The starting design is a 125-residue nanobody modelled against a DUF1653 domain-containing protein from an unclassified Mesorhizobium.

Target sequence: MINRHLFHPDGRPVKVGDEVTSFRGEKYIVTGWEKTGRNRVYVRYPDETMSTEYFVSVFDLSWDSPPHA

Starting nanobody: QVQLQESGGGLVQAGGSLRLSCTTSGFTFSLDIMSWFRQAPGEEREFVGAILIEFDDTDYADSVKGRFTISRDNAKNTFYLQMNSLKTEDTAVYYCAAKAGRPSLGGKPEDYDYWGQGTQVTVSS

A model of the two together, with the target as the first chain:
């Protein structure tokens, strides 16, 4: 199976609507993520509707398993 | 103001390897993302791959994943595209592109602020 999942640094699974903070301190809302093969998470500014693509490391997120138990 | 210049293009046989360079100059420490695009005749520019400069995190188009690798040498202000296992469908003009201001990953040409002039890669059978 190649259906991928994202996790927060604290081990919580990422969900649509979660708030994430970039390495520059800017806050965003998760709108989705690439589930196969690509290193992308989709986010929007809280006051906008258009999503943008980011590398997951911008928000300290991890693929496919929590950073630790 | 940032200037980008590609080099290293040329003619190579299928199955071969080639390394492209993208030398950066100007106000380069403000850059967030560097990407490679390519364009075959009559086609739109196609995303090849990108590197997030802060963490060296990368992303690649499915058509090149496993064959192409982006790296950099900060001492030389240069990014590289190592192309292995080349196929005739990889024939294109290759462009490096860069953006600043936000570390968002741009998959479309209009997302990028700075562009090189391009370097031709031709893969013969």
């Amino acid at each position: 199976m190649i259906n991928r999942h994202l996790f927060h640094p604290d081990g919580r699974p990422v969900k649509v609507g979660d708030e994430v903070t970039s390495f520059r301190g800017e806050k965003y809302i998760v709108t989705g993520w690439e589930k196969t093969g690509r290193n992308r998470v989709y986010v929007r500014y809280p006051d906008e509707t258009m999503s943008t693509e980011y590398f997951v490391s911008v928000f300290d997120l991890s693929w496919d398993s929590p950073p630790h138990a | 103001q940032v200037q980008l210049q590609e080099s290293g293009g040329g003619l190579v046989q299928a199955g071969g390897s080639l390394r492209l360079s993208c030398t950066t100059s100007g106000f380069t420490f403000s850059l967030d993302i560097m990407s490679w695009f390519r364009q075959a005749p009559g086609e739109e520019r196609e995303f090849v791959g990108a590197i997030l400069i802060e963490f060296d995190d990368t992303d690649y188009a499915d058509s090149v994943k496993g064959r192409f690798t982006i790296s950099r040498d900060n001492a030389k202000n240069t990014f590289y595209l190592q192309m292995n296992s080349l196929k005739t469908e990889d024939t294109a003009v290759y462009y490096c592109a860069a953006k600043a201001g936000r570390p968002s990953l741009g998959g479309k040409p209009e997302d990028y602020d700075y562009w090189g002039q391009g370097t031709q890669v031709t893969v013969s059978s």

Numbering runs sequentially along each chain, with no antibody scheme. The binder's CDR2 loop lies across target Phe23, Phe55, Ser57 and the Arg38–Asn39–Arg40 loop. CDR3 runs along the target strand carrying Glu53 and Tyr54, while CDR1 pairs its Asp32 with target Arg24. All structures and binding effects here are computed, and would need testing by experiment. Every substitution is made in the binder, on the baseline, meaning the best design so far.

The first variant, Arg102Leu, replaces a CDR3 arginine that hydrogen-bonds to target Tyr45. Computed binding stays about level. The leucine only grazes target Arg24, and binder Pro103 loses contact with target Phe23, so the original hydrogen bond appears dispensable.

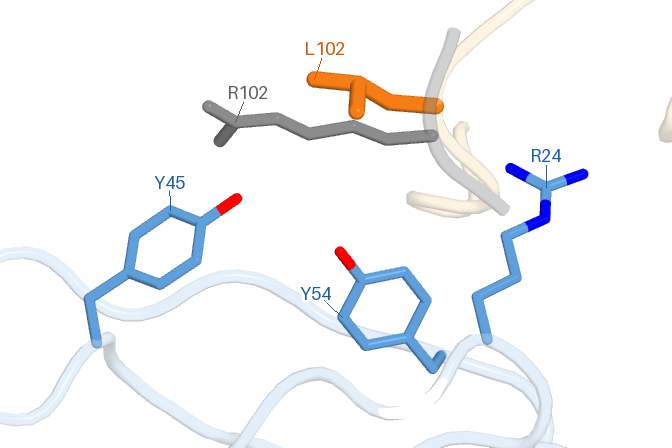
Arg102Leu, with the old side chain gray, the new one orange, and target Arg24, Tyr45 and Tyr54 blue. Only one of the repeated predictions is pictured each time, with dashes for its possible hydrogen bonds; the text goes by what most predictions agree on, which may be fewer bonds.

Ile33Gln, Asp57Tyr and Gly107Trp come together. Binder Ile33 and Asp57 rest against target Phe55, the aspartate also hydrogen-bonds to target Asn39 and Ser57, and binder Gly107 brushes target Arg40. The variant underperforms badly in silico. It cannot be placed reliably; lost hydrogen bonds and added bulk are both plausible causes.

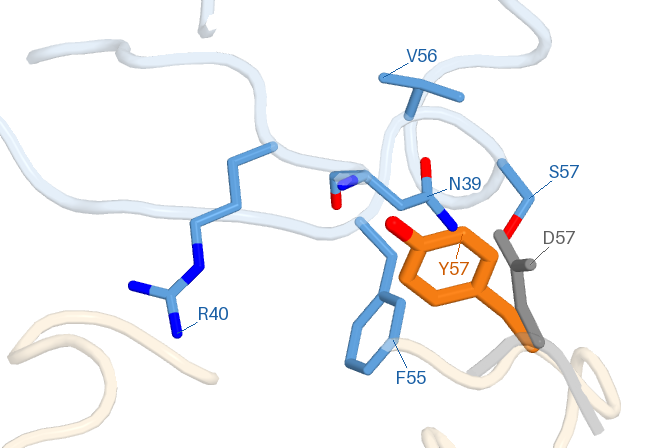
Asp57Tyr, overlaid on the baseline pose, near target Asn39, Phe55 and Ser57.

Gly106Asp adds an acid at a CDR3 position with no consistent target contact. Computed binding hardly moves. The aspartate just reaches target Thr52 and finds no charged partner, while binder Leu105 stops packing against target Glu53 and Tyr54.

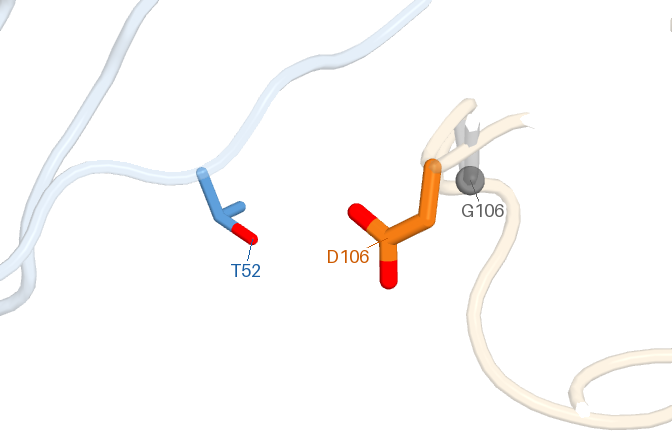
Gly106Asp beside target Thr52.

Next are Asp59Phe, Leu105Tyr and Gly107Tyr. Binder Asp59 forms salt bridges with target Arg38 and Arg40, Leu105 lies against target Arg40 and Glu53 through Phe55, and Gly107 skims target Arg40. Computed binding drops sharply. No dependable pose emerges, perhaps because the salt bridges are gone or the three rings crowd the interface.

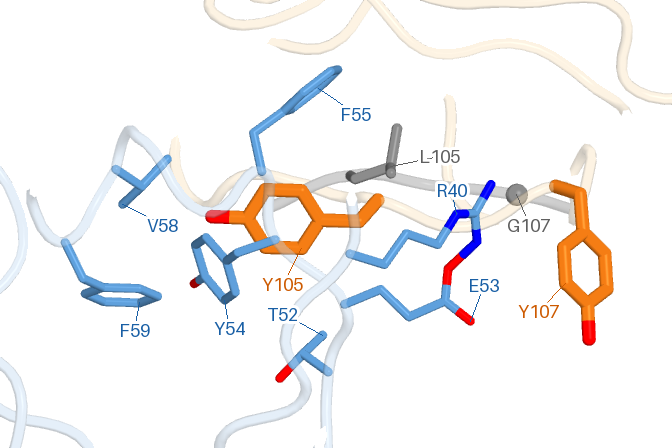
Leu105Tyr and Gly107Tyr, overlaid on the baseline pose, near target Arg40, Tyr54 and Phe55.

Phe55Lys changes the binder's own Phe55, a CDR2 residue resting on target Phe23 and Ser57. The result is roughly a tie in silico. Lysine keeps both contacts, probably through its long hydrocarbon stem, and adds a salt bridge to target Asp60, while binder Leu52 gains contact with target Phe23.

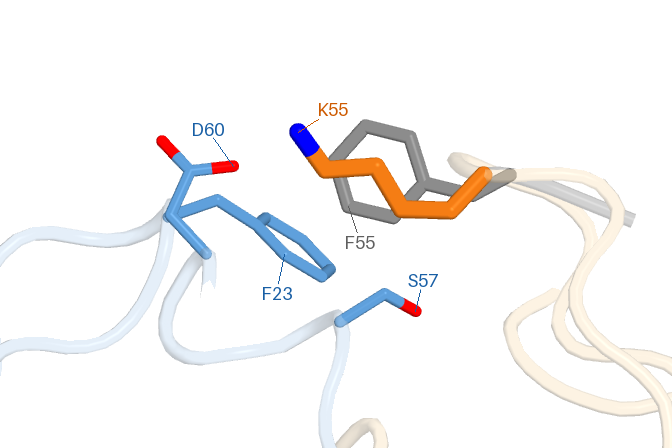
Phe55Lys with target Phe23, Ser57 and Asp60.

Ser104Phe enlarges a CDR3 residue that touches target Tyr54. Computed binding is essentially unchanged. The ring meets the same tyrosine and binder Leu105 loses its packing against target Glu53, so the bulk seems tolerated without being useful.

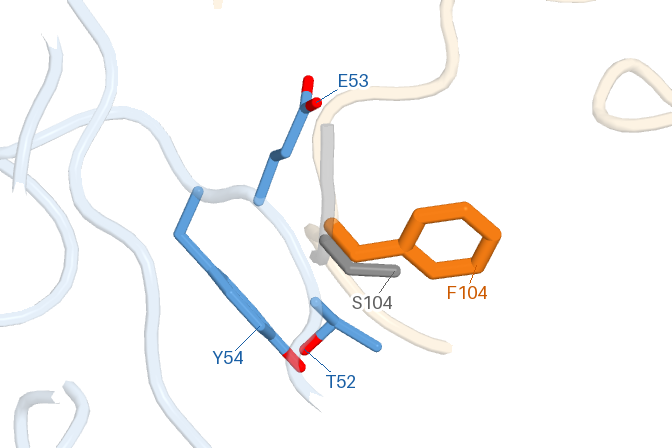
Ser104Phe with target Thr52, Glu53 and Tyr54.

Phe55Val puts a short, branched side chain where the binder's ring meets target Phe23 and Ser57. This variant underperforms in silico. Its placement is uncertain, but since lysine is tolerated, reach may matter more here than hydrophobicity alone.

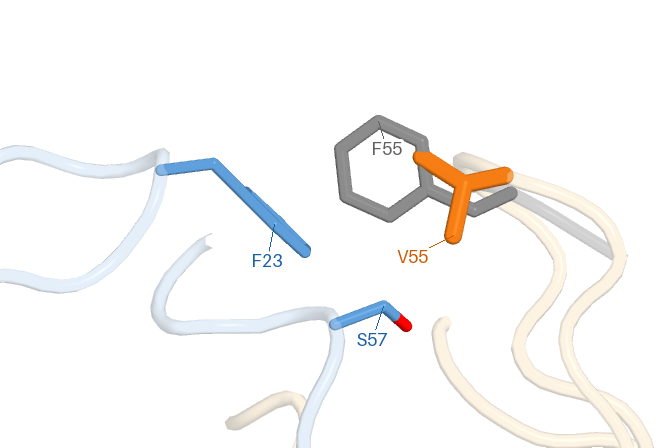
Phe55Val with target Phe23 and Ser57.

Asp32Arg, Leu52Val and Pro103Asp alter all three CDRs. Binder Asp32 pairs with target Arg24, Leu52 touches target Phe55 and Val58, and Pro103 sits among target Phe23, Tyr54 and Val58. Computed binding goes down, and the pose is unresolved. Arginine facing arginine, or an acid in a nonpolar patch, could each be responsible.

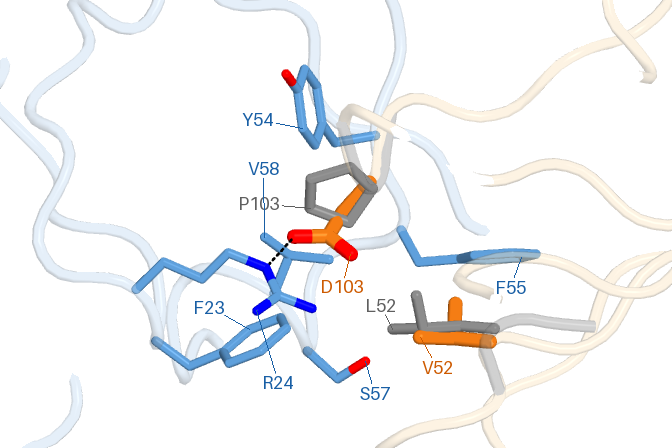
Pro103Asp and Leu52Val with target Phe23, Tyr54, Phe55 and Val58.

Asp59Gln neutralizes and lengthens the CDR2 acid that pairs with target Arg38 and Arg40. It underperforms the baseline in silico. Although no trustworthy contacts can be read, this single change suggests that the basic loop prefers a compact, negatively charged partner.

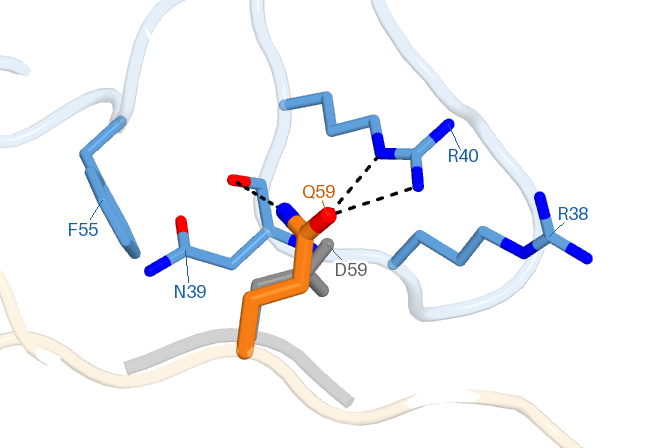
Asp59Gln with target Arg38, Asn39, Arg40 and Phe55.

Phe55Tyr adds a hydroxyl to the binder ring lying on target Phe23 and Ser57. Computed binding holds steady. Both contacts survive, consistent with a need for reach, although the binder's framework Phe47 loses touch with target Arg38.

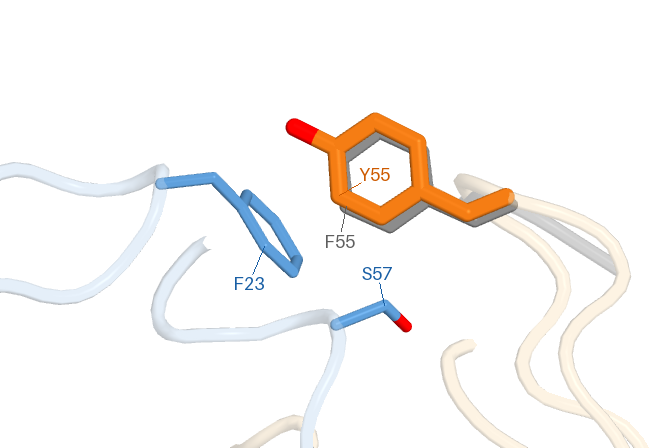
Phe55Tyr with target Phe23 and Ser57.

Asp57Ile replaces the CDR2 aspartate that hydrogen-bonds to target Asn39 and Ser57 and touches target Phe55. Computed binding falls, with no well-defined complex. Isoleucine's side chain cannot accept hydrogen bonds, which probably outweighs any nonpolar contact it offers.

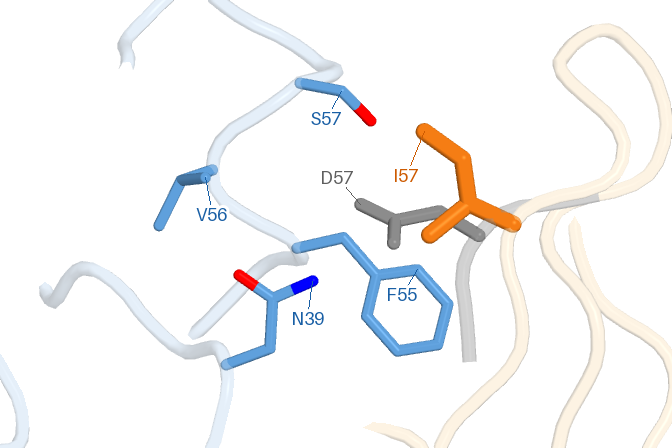
Asp57Ile with target Asn39, Phe55 and Ser57.

Leu52Thr, Thr58Tyr and Pro103Arg follow. Binder Leu52 and Pro103 cover the nonpolar surface around target Val58, and binder Thr58 makes a backbone hydrogen bond to target Asn39. The variant underperforms by a wide margin in silico. Its pose is unreliable; polar and charged groups may suit that surface poorly, but no one substitution can be blamed.

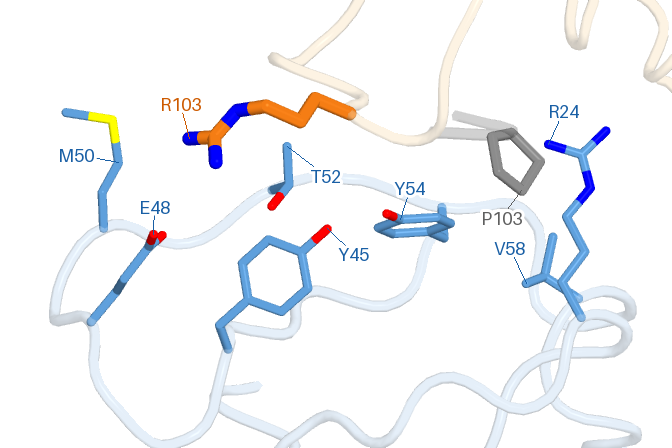
Pro103Arg, overlaid on the baseline pose, near target Arg24, Tyr54 and Val58.

Ile51Phe, Glu54Trp and Asp57Phe bring three aromatics into CDR2. Binder Ile51 grazes target Phe55, Glu54 leans on target Phe23, and Asp57 bonds to target Asn39 and Ser57. Computed binding declines and no clear pose remains. Losing the aspartate may be enough, given Asp57Ile.

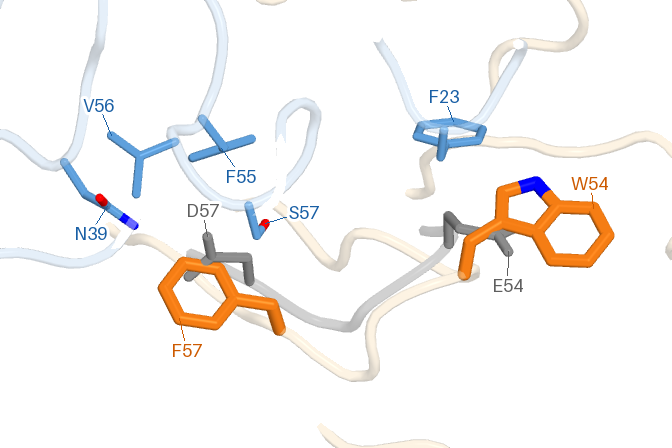
Asp57Phe and Glu54Trp with target Phe23, Asn39 and Ser57.

Ser104Glu places an acid where the binder's serine touches target Tyr54. The variant about matches the baseline in silico. Glutamate keeps that contact and adds target Thr52 without forming a salt bridge, while binder Phe47 leaves target Arg38.

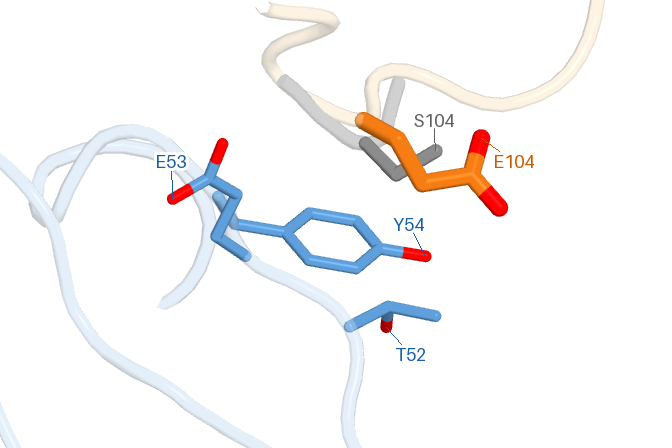
Ser104Glu with target Thr52, Glu53 and Tyr54.

Arg102Leu, Ser104Tyr and Gly106Asp are combined in CDR3. In the baseline, still the starting design, Arg102 bonds to target Tyr45, Ser104 touches target Tyr54, and Gly106 has no regular partner. Computed binding goes up greatly, and all three substitutions enter the new baseline.

Binder Leu102 now nestles against target Phe23, Arg24 and Tyr54, and Tyr104 lies against target Arg40 and Phe55. Binder Asp106 forms salt bridges with target Arg38 and Arg40, despite the like charge of target Glu53 nearby. In exchange, the binder gives up Phe47's contact with target Arg38, Asp59's salt bridge to target Arg40 and Gly101's backbone hydrogen bond to target Arg24. Arg102Leu and Gly106Asp each change little alone and make different contacts there, which suggests that the loop settles differently when the three are combined. Ser104Tyr is never tried alone, so its share is unknown.

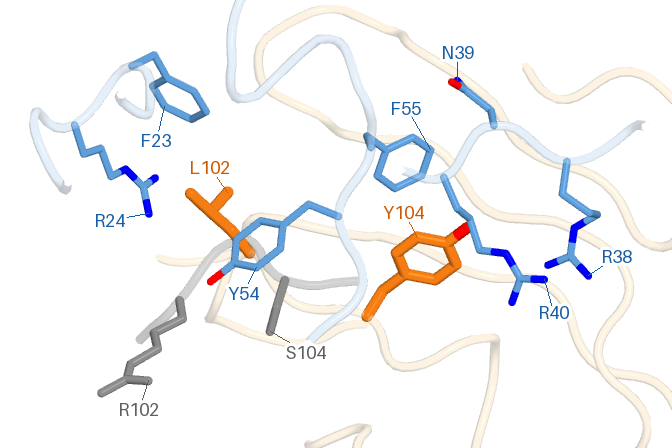
Arg102Leu and Ser104Tyr with target Phe23, Arg24, Arg40, Tyr54 and Phe55.

On this baseline come Glu54Ile, Asp57Leu and Asp106Trp. Binder Glu54 touches target Phe23, Asp57 bonds to target Asn39 and Ser57, and Asp106 pairs with target Arg38 and Arg40. Computed binding falls steeply, leaving no credible pose. Removing hydrogen bonds and salt bridges together is a likely cause.

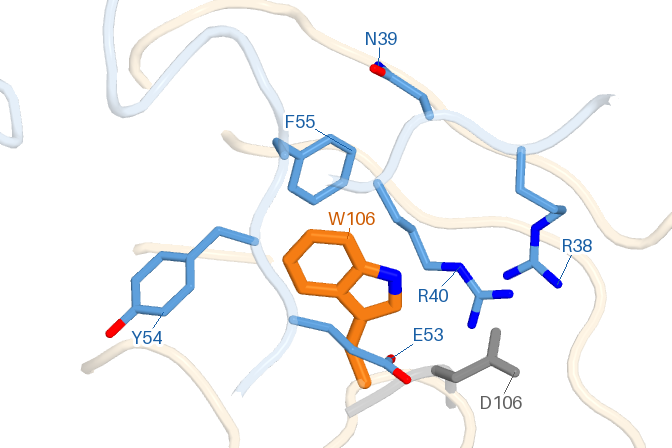
Asp106Trp, overlaid on the baseline pose, near target Arg38, Arg40 and Glu53.

Phe55Lys returns, again replacing the binder ring on target Phe23 and Ser57. It outperforms the baseline in silico and is carried forward. Lysine keeps both contacts and pairs with target Asp60, and binder Phe47 regains target Arg38. The same salt bridge brings no clear gain in the starting design, so the contacts do not fully explain the difference.

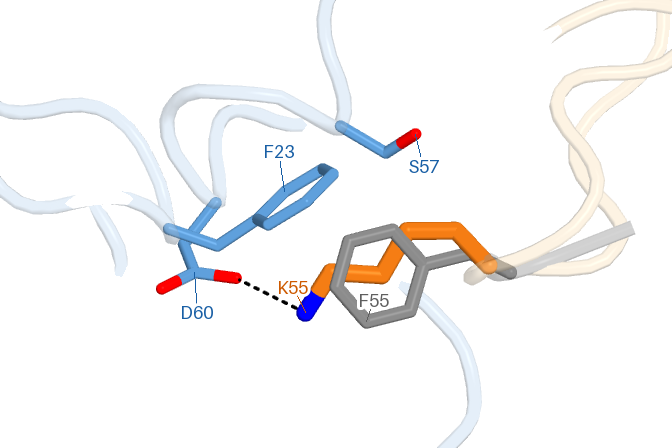
Phe55Lys beside target Phe23, Ser57 and Asp60.

Leu52Ile, Asp59Gly and Leu102Met are tried together. Binder Leu52 touches target Phe55, Asp59 engages target Arg38 and the Asn39 backbone, and Leu102 meets target Phe23, Arg24 and Tyr54. The variant underperforms heavily in silico and cannot be positioned with confidence. Losing the aspartate is the natural suspect, given Asp59Gln, though the two milder changes may contribute.

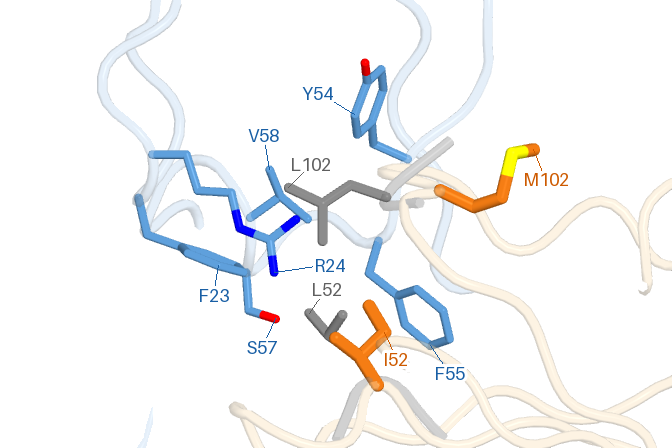
Leu102Met and Leu52Ile, overlaid on the baseline pose, near target Phe23, Tyr54 and Phe55.

Asp57Lys reverses the charge of the binder residue bonded to target Asn39 and Ser57. Computed binding goes far down, with no settled pose. As with isoleucine, the hydrogen-bond acceptor is gone, and a positive charge near the target's basic loop may add a further cost.

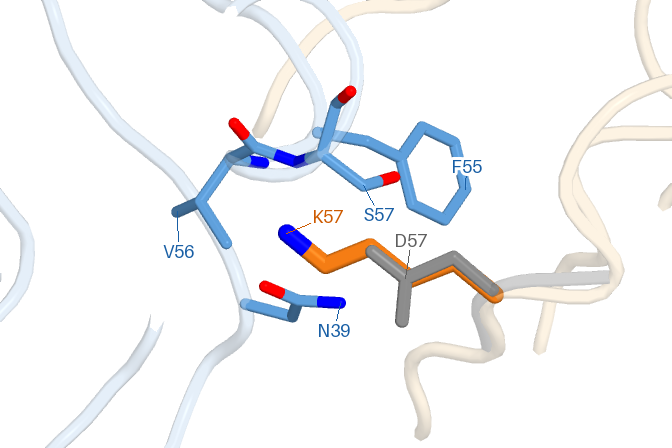
Asp57Lys, overlaid on the baseline pose, near target Asn39, Phe55 and Ser57.

The best design overall carries Phe55Lys, Arg102Leu, Ser104Tyr and Gly106Asp. It far outperforms the start in silico, and its interface is predicted with moderate confidence.

Final nanobody: QVQLQESGGGLVQAGGSLRLSCTTSGFTFSLDIMSWFRQAPGEEREFVGAILIEKDDTDYADSVKGRFTISRDNAKNTFYLQMNSLKTEDTAVYYCAAKAGLPYLDGKPEDYDYWGQGTQVTVSS

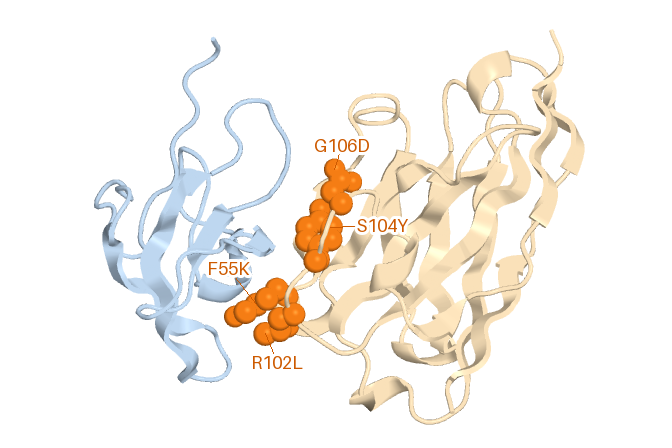
The whole final complex, with the target pale blue, the binder pale orange and the substituted side chains as orange spheres.

Against this target, the predictions favor a CDR2 with two aspartates: Asp57 to hydrogen-bond with target Asn39 and Ser57, and Asp59 to pair with target Arg38. Every variant that replaces either has lower computed binding. Binder position 55 appears to need a side chain long enough to reach target Phe23 and Ser57, and lysine, which also reaches target Asp60, is preferred once CDR3 is remodelled.

In CDR3, the predictions favor a set of residues taken together: leucine at 102 against target Phe23 and Tyr54, tyrosine at 104 against target Arg40 and Phe55, and aspartate at 106 facing target Arg38 and Arg40. They disfavor hydrophobic or positive side chains at binder 57, loss of the acid at 59, and a short valine at 55. Charges at binder Pro103 and replacements of binder Leu52 also look risky, although that evidence comes only from variants with several substitutions.